# Tuning a nanobody against an ArsR family regulator

The target is an ArsR family transcriptional regulator from Pseudomonadota, or possibly one domain of it. The site is a largely helical surface, where hydrophobic side chains lie among acidic ones and short loops. The binder is a nanobody of 120 residues.

Target sequence: MSETIRHIVRRAILELLADIGGRHNDAELKLLLQPMGHRVSGREIRADLQQLCDERLVALEAVGGYLIAEITEDGRDCAEGNLVAPGVYRHRVMR

Starting nanobody: QVQLQESGGGLVQAGGSLRLSCAASGSLALYKFVGWYRQAPGKQRELVAAIIGGRLTAYANSVKGRFTISRDNAANTVYLQMNSLKPEDTAVYYCNVMSRTGDYLVDDYWGQGTQVTVSS

Predicted starting complex, target first:
Amino acid sequence: MSETIRHIVRRAILELLADIGGRHNDAELKLLLQPMGHRVSGREIRADLQQLCDERLVALEAVGGYLIAEITEDGRDCAEGNLVAPGVYRHRVMR
Amino acid sequence: QVQLQESGGGLVQAGGSLRLSCAASGSLALYKFVGWYRQAPGKQRELVAAIIGGRLTAYANSVKGRFTISRDNAANTVYLQMNSLKPEDTAVYYCNVMSRTGDYLVDDYWGQGTQVTVSS
Repeated sequence: MSETIRHIVRRAILELLADIGGRHNDAELKLLLQPMGHRVSGREIRADLQQLCDERLVALEAVGGYLIAEITEDGRDCAEGNLVAPGVYRHRVMR
Repeated sequence: QVQLQESGGGLVQAGGSLRLSCAASGSLALYKFVGWYRQAPGKQRELVAAIIGGRLTAYANSVKGRFTISRDNAANTVYLQMNSLKPEDTAVYYCNVMSRTGDYLVDDYWGQGTQVTVSS
């Protein structure tokens, strides 16, 4: 089902941004997720980024038709397993 | 601070090849993102190829199968091998490195660019 997949993709976005840092637009993130095993549409990744922004895990800026994302401190905590957020997959069995 | 210098650009006929190099003044092993971007006149800068997390590679769909990104950490150099070049590959190519914030506040760094022109 796509909802569980969305939660996994959102975690992958946070893990990616926490690892590489910087500001990246939605088109870039779509490409960068592919070698991680996630193929997402342009519409899907923009919706995922908006969800992460609504939870304050990334900051978004709209520029020239692109969404530019930068991970927040809470986003890094979530990626590292130190914060649980709605709509983001967590590894509850990692104890 | 790292400084990046691109080289290897030039004029080439369609179907030809070029190899771009990006020499870094410091250790590339510190950076979790190493990438090549390009910008054609009147267009936005776009990601062409990247190495993430040390070994995963990503490519723009327009260059898959024709371009190969690699890096040599001992030489502090990033490469972009460009084969089967097309006129639409004409652009200024930029090298970029990034690291996550959190330890040693290292932001992104960009080279000055090297022109690639592909004639038909």

Numbering runs sequentially along each chain, without an antibody scheme. Every structure here, and every gain, loss or lack of change, is computed rather than measured.

At the start, the nanobody's CDR1 and CDR2 loops cover the target's Asp19, Ile20, His24, Leu32 and Pro35, while CDR3 reaches His24, Arg76 and Glu80. The framework hydrogen-bonds to the target's Glu28 and Gln34. Each variant is compared with the template, the best design so far, and all mutations are in the nanobody.

## 1. What does K32F+I52V+R100N do to the starting design?

Predicted affinity is much lower. In the template, the binder's Lys32 lies against the target's Asp19 and Ile20, its Ile52 also meets Ile20, and its Arg100 forms a salt bridge with the target's Glu80. The variant cannot be placed reliably, so its contacts are unknown. Removing two positive charges from beside acidic residues may contribute.

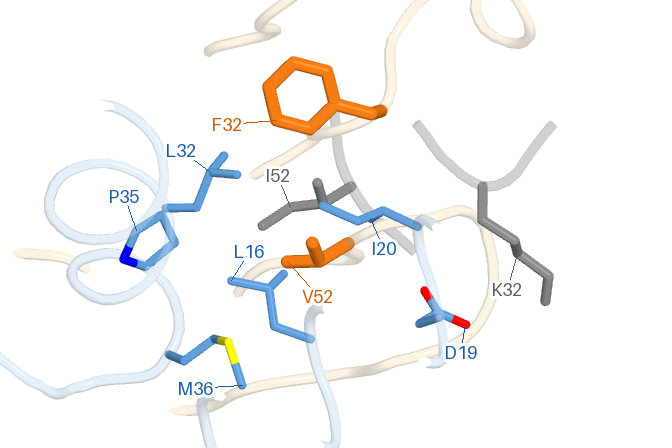
I52V and K32F near the target's Asp19, Ile20 and Leu32, with old side chains gray, new ones orange and target residues blue. In every panel, a dashed line is a polar contact in that particular model; the discussion ignores those that don't recur across predictions.

## 2. How does K32A+L56V+Y59R fare?

It is expected to be a far weaker binder, and its position on the target is uncertain. Alanine lacks the reach and charge that Lys32 offers the target's Asp19, and valine shortens the CDR2 side chain resting on the target's Pro35. The binder's Tyr59 only grazes the target's Leu31 to begin with.

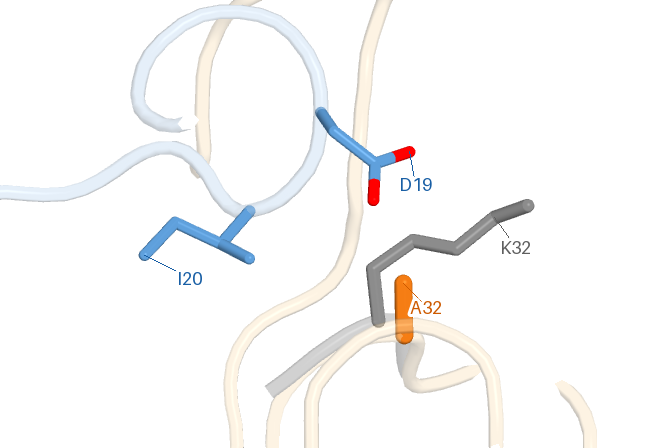
K32A beside the target's Asp19 and Ile20, laid onto the template's pose.

## 3. What comes of F33L+S99G+T101D?

Predicted affinity falls steeply. The binder's Phe33 spans the target's Ile20, His24 and Leu32, whereas the smaller leucine misses His24. In CDR3, Gly99 gains a backbone hydrogen bond to the target's Ile20, and Asp101 has no lasting partner. Losing the aromatic ring is a plausible cause, though it is not tested alone.

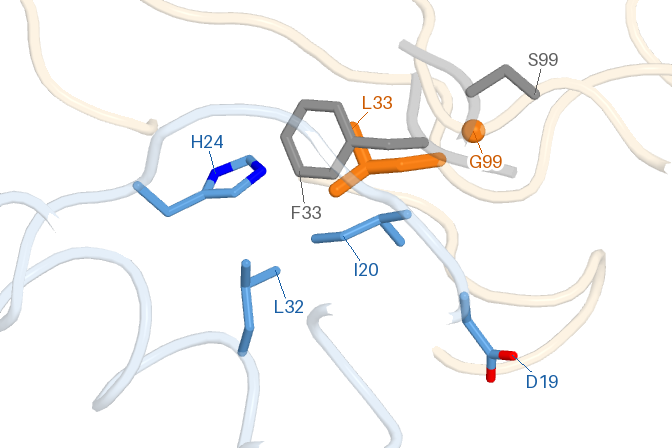
F33L and S99G with the target's Asp19, Ile20, His24 and Leu32.

## 4. Where does A50L+L56M+T101D lead?

This variant is expected to be a much weaker binder, and no dependable complex emerges. The binder's Ala50 just brushes the target's Leu32, in a gap that may be too narrow for leucine. Methionine also replaces the branched Leu56 over the target's Pro35, while position 101 has no steady contact to lose.

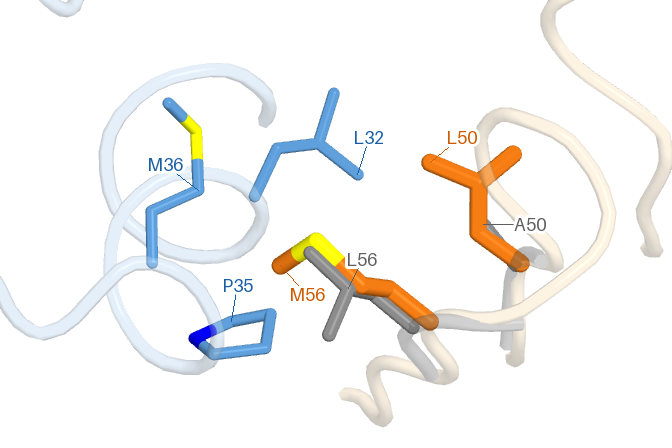
L56M and A50L near the target's Leu32, Pro35 and Met36, laid onto the template's pose.

## 5. What about K32Y+A50L+S99D?

Predicted affinity drops sharply, and the binding mode is unresolved. Tyrosine removes the positive charge beside the target's Asp19, and Asp99 would bring a negative one close to the target's hydrophobic Ile20. A50L recurs, which fits crowding without proving it.

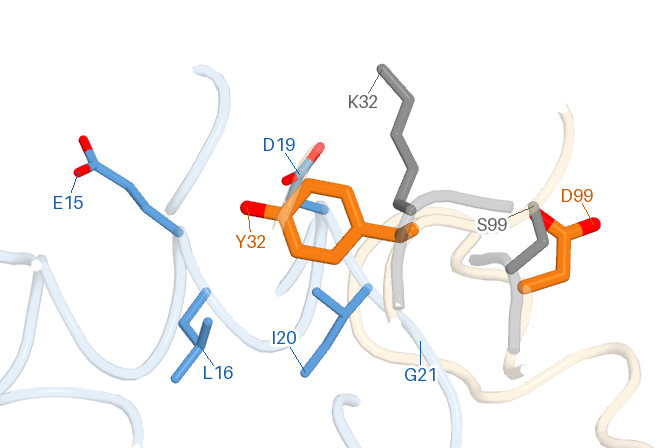
K32Y and S99D near the target's Asp19, Ile20 and Gly21, laid onto the template's pose.

## 6. How does F33M+T57V+M98K compare?

The variant is expected to be a weaker binder. The new residues keep the old partners on the target: Met33 meets Ile20, His24 and Leu32, Val57 skims Pro35, and Lys98 rests on His24. Elsewhere, the binder's Ser99 gains a backbone hydrogen bond to Ile20, but its Ile52 loses touch with that residue. Flexible methionine may support this hydrophobic cluster less well than a rigid ring.

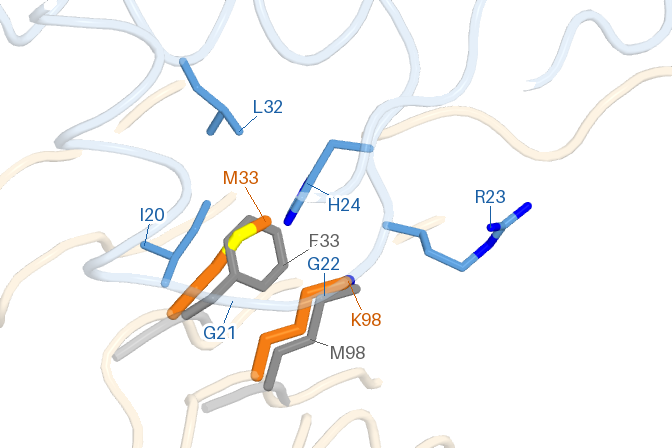
F33M and M98K with the target's Ile20, Gly22, His24 and Leu32.

## 7. What happens with S99G+R100K+T101D?

Predicted affinity is lower. The binder's Gly99 again bonds to the backbone of the target's Ile20, and Asp101 again finds no partner. Lys100 keeps the charge of arginine but neither its salt bridge to the target's Glu80 nor its contact with Arg76. That loss may matter in this template, although the added aspartate could also be responsible.

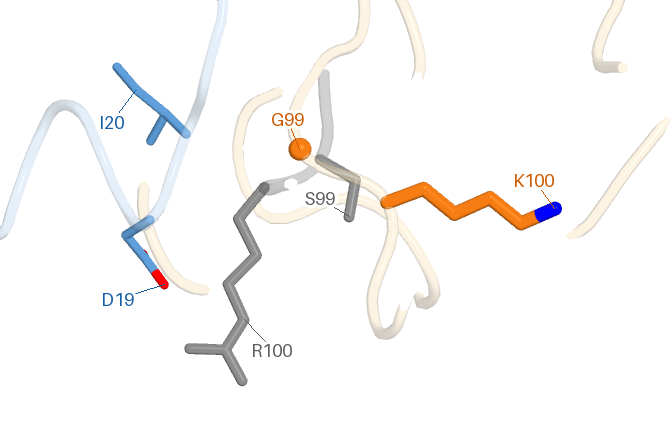
R100K and S99G with the target's Asp19 and Ile20, the old binder laid onto the new pose.

## 8. What is the effect of G53D+L56V+A58Y?

A far weaker binder is expected, with no trustworthy placement. Asp53 would put a negative charge near the target's Asp19. The binder's small Ala58 fits against the target's Leu32 and Pro35, where tyrosine may find no room, and Val56 has less reach toward Pro35.

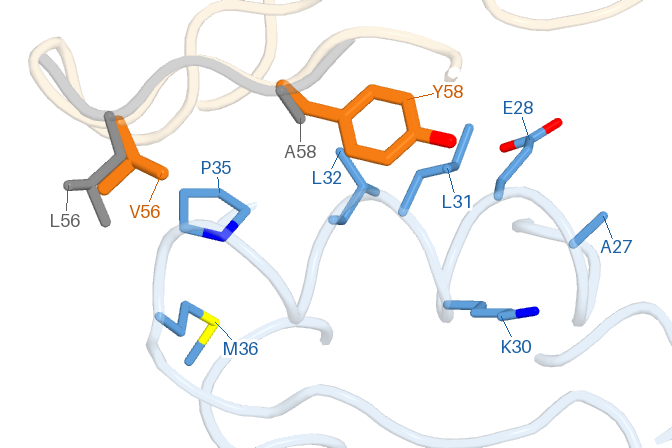
A58Y and L56V near the target's Leu31, Leu32 and Pro35, laid onto the template's pose.

## 9. How does G53M+T57L+Y104H fare?

Predicted affinity is higher, and this variant becomes the template. The binder's Gly53 scarcely reaches the target's Asp19, but methionine extends across Leu16, Asp19 and Met36. Leu57 and His104 only graze the target, at Pro35 and Glu73 respectively. Covering more hydrophobic surface with Met53 is the likeliest explanation, though all three mutations arrive together.

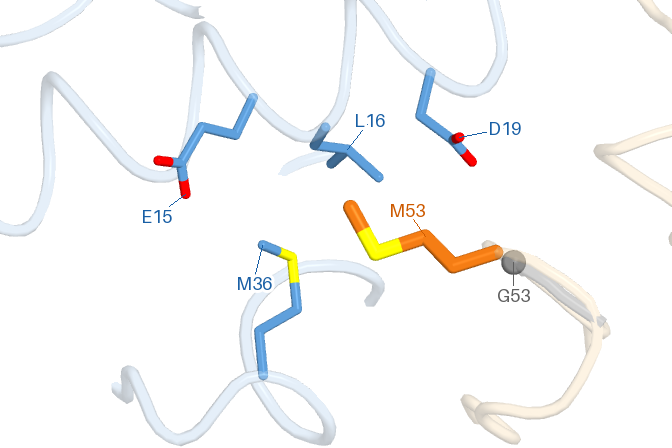
G53M with the target's Glu15, Leu16, Asp19 and Met36.

## 10. What does L56V+A58L+V106T do?

Predicted affinity is far lower, and the model cannot settle on a complex. The binder's Leu56 now covers the target's Pro35 and Met36, which valine may struggle to span. Leu58 could crowd the target's Leu32 and Pro35, and Thr106 adds a hydroxyl where valine lies against the target's Gly21 and Gly22.

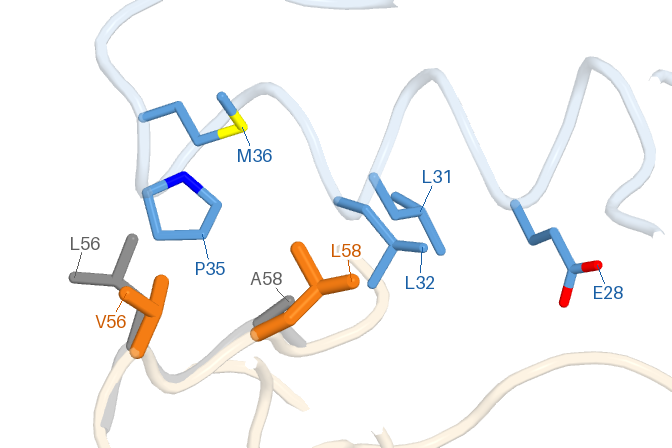
A58L and L56V near the target's Leu32, Pro35 and Met36, laid onto the template's pose.

## 11. Where does L28I+K32R+S99G lead?

It is expected to be a stronger binder and takes over as the template. The binder's Arg32 keeps the contacts that lysine makes by now, including a salt bridge to the target's Asp19, and its guanidinium group may suit that carboxylate better. Gly99 adds the backbone hydrogen bond to the target's Ile20, while Ile28 has no steady contact.

The binder's Arg100 and Asp103 both let go of the target's Arg76, costing a hydrogen bond but separating two positive charges. S99G also appears in variants 3 and 7, so it does not ensure a gain.

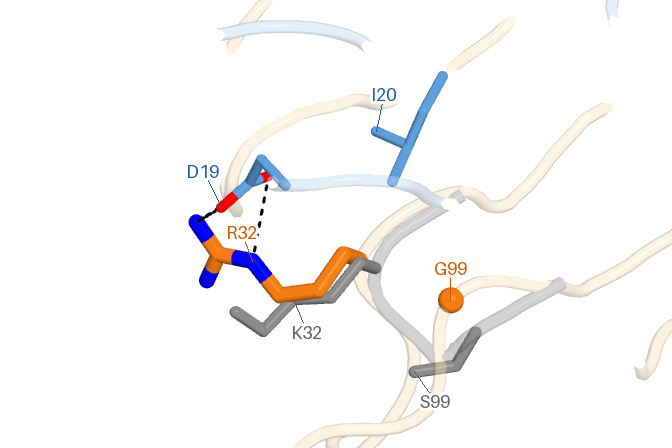
K32R and S99G with the target's Asp19 and Ile20.

## 12. What comes of Y59V+M98Y+V106A?

The variant is expected to be a weaker binder. Tyr98 lies on the target's Gly22 instead of His24, and Ala106 loses valine's contact with Gly22. Val59 still just skims the target's Leu31, which the binder's Leu47 now meets. Thinner CDR3 coverage of the glycine loop may explain the decline.

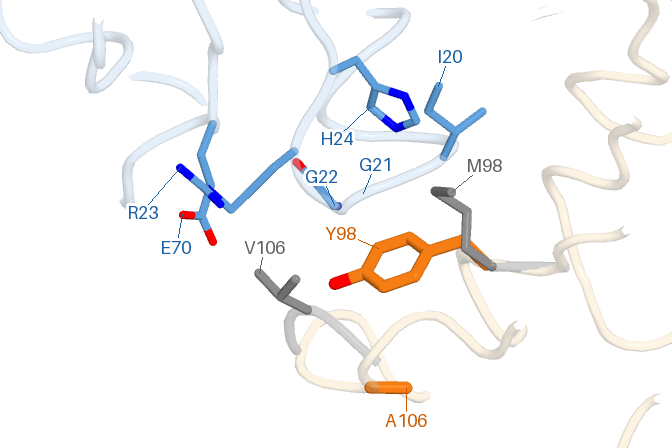
M98Y and V106A with the target's Gly21, Gly22 and His24.

## 13. How does F33M+M53S+H104G compare?

Predicted affinity is much lower. Ser53 gives up the target's Leu16, Asp19 and Met36, and Met33 no longer reaches His24. The binder's Arg32 and Ile52 both come away from the target's Ile20, while position 104 stays marginal. The hydrophobic center appears to loosen, and a new contact between the binder's Val106 and the target's Gly21 does not compensate.

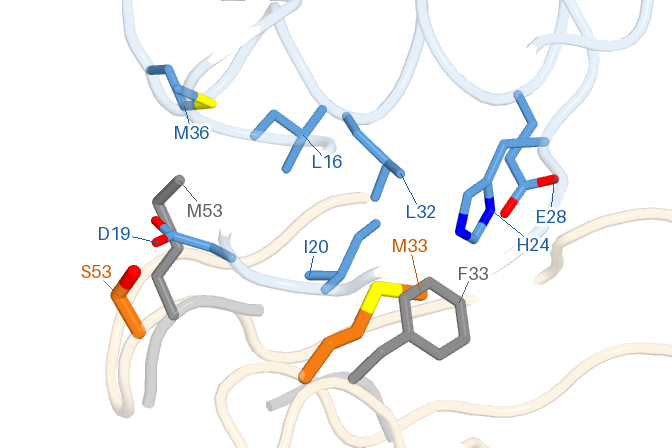
F33M and M53S with the target's Leu16, Ile20, His24 and Met36.

## 14. What happens with L56S+L57I+V106F?

A weaker binder is expected. Ser56 keeps the target's Pro35 but loses Met36, and Ile57 remains peripheral. Phe106 covers the target's Gly21 as well as Gly22, and the binder's His104 gains Glu73. However, the Gly99 backbone bond disappears and the binder's Arg100 approaches the target's like-charged Arg76. These costs seem to outweigh the added contacts.

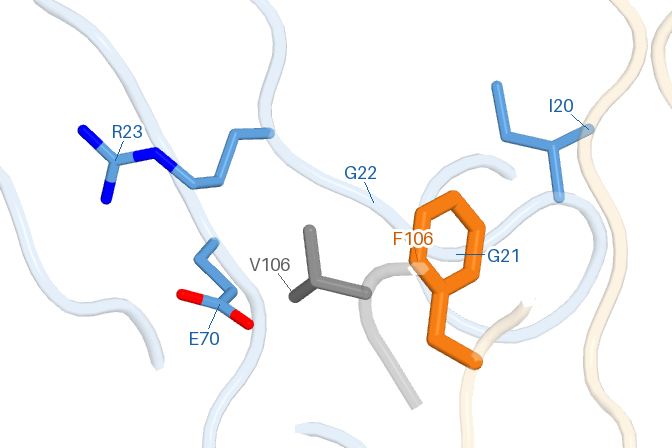
V106F with the target's Ile20, Gly21, Gly22 and Arg23.

## 15. What about A50E+M53Y+L56I?

Predicted affinity falls a long way, leaving no credible binding mode. Glu50 would place a charge against the target's hydrophobic Leu32. Rigid Tyr53 may not follow the target's Leu16 and Met36 as methionine does, and Ile56 changes the shape presented to Pro35. Any of these could be responsible.

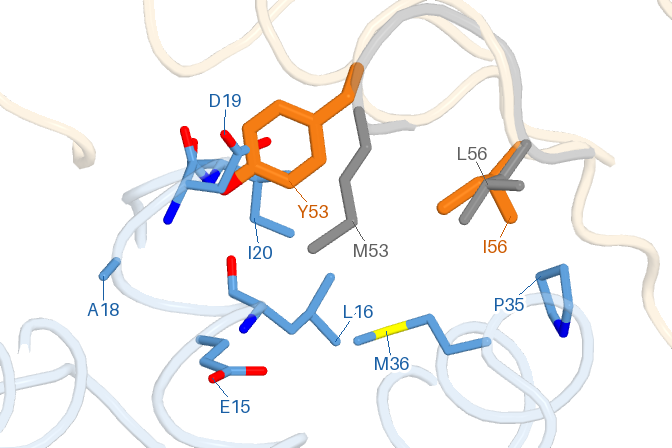
M53Y and L56I near the target's Leu16, Asp19, Pro35 and Met36, laid onto the template's pose.

## 16. What is the effect of R55D+M98I+R100N?

Predicted affinity is higher, making this the new template. Ile98 trades the target's His24 for Gly21 and Gly22, and the binder's Val106 gains Gly21, although the Gly99 backbone bond is lost. Glycines leave the backbone exposed, so compact branched side chains may fit closely there.

Positions 55 and 100 make no steady contact before or after, so R100N, unlike in variant 1, has no salt bridge to sacrifice. The contacts do not reveal whether these charge changes help.

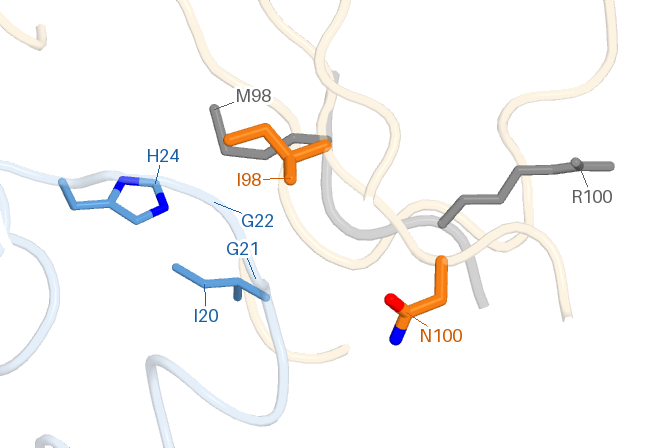
M98I and R100N with the target's Ile20, Gly21, Gly22 and His24.

## 17. How does F33L+I98P+V106A fare?

It is expected to be a much weaker binder. Leu33 retains only the target's Ile20, losing His24 and Leu32, and the binder's Ile52 slips off Ile20. Pro98 meets the target's His24 instead of the two glycines, and Ala106 loses Gly21. Both hydrophobic patches of the binder appear to suffer at once.

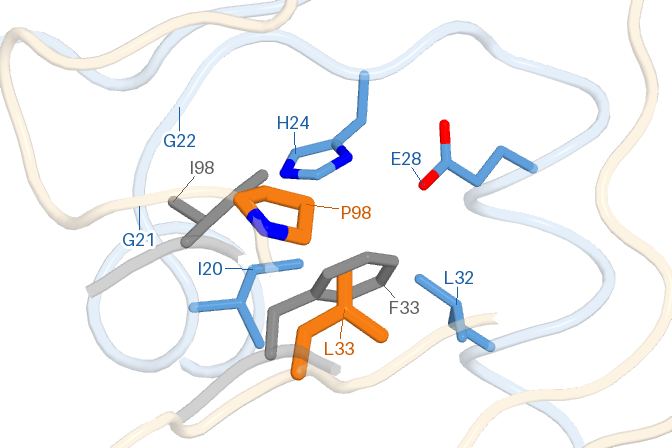
F33L and I98P with the target's Ile20, Gly21, Gly22, His24 and Leu32.

## What does this target want from a binder?

The best design is variant 16, which also carries the mutations of variants 9 and 11. Its predicted affinity is far higher than at the start, and its interface is modelled with confidence.

Final nanobody: QVQLQESGGGLVQAGGSLRLSCAASGSIALYRFVGWYRQAPGKQRELVAAIIMGDLLAYANSVKGRFTISRDNAANTVYLQMNSLKPEDTAVYYCNVIGNTGDHLVDDYWGQGTQVTVSS

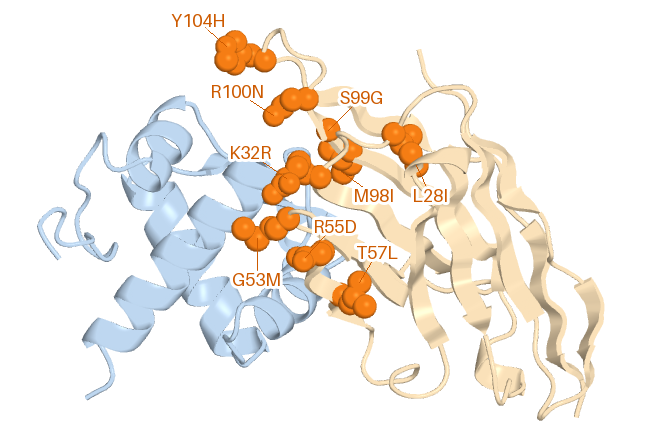
The final complex, with the target pale blue, the binder pale orange and side chains that differ from the start as orange spheres.

Because mutations come in groups, preferences at single positions are inferences. The predictions favor a hydrophobic center, with the binder's aromatic Phe33 over the target's Ile20, His24 and Leu32, supported by Ile52. Beside it, they favor a positive residue at binder position 32 for the target's Asp19, flexible Met53 reaching the target's Met36, and Leu56 across Pro35 and Met36.

Binder positions 50 and 58 appear to need small side chains, while branched Ile98 and Val106 suit the target's glycine loop. The framework's Tyr37 and Lys64 hydrogen-bond to the target's Glu28 and Gln34, and its Leu47 and Gln44 rest on Leu32 and Tyr66, though none of these four is varied.

The predictions argue against replacing the binder's Phe33 or Leu56, removing the charge at 32, enlarging 50 or 58, shrinking 53 or 106, and placing acidic residues against the target's Asp19, Ile20 or Leu32.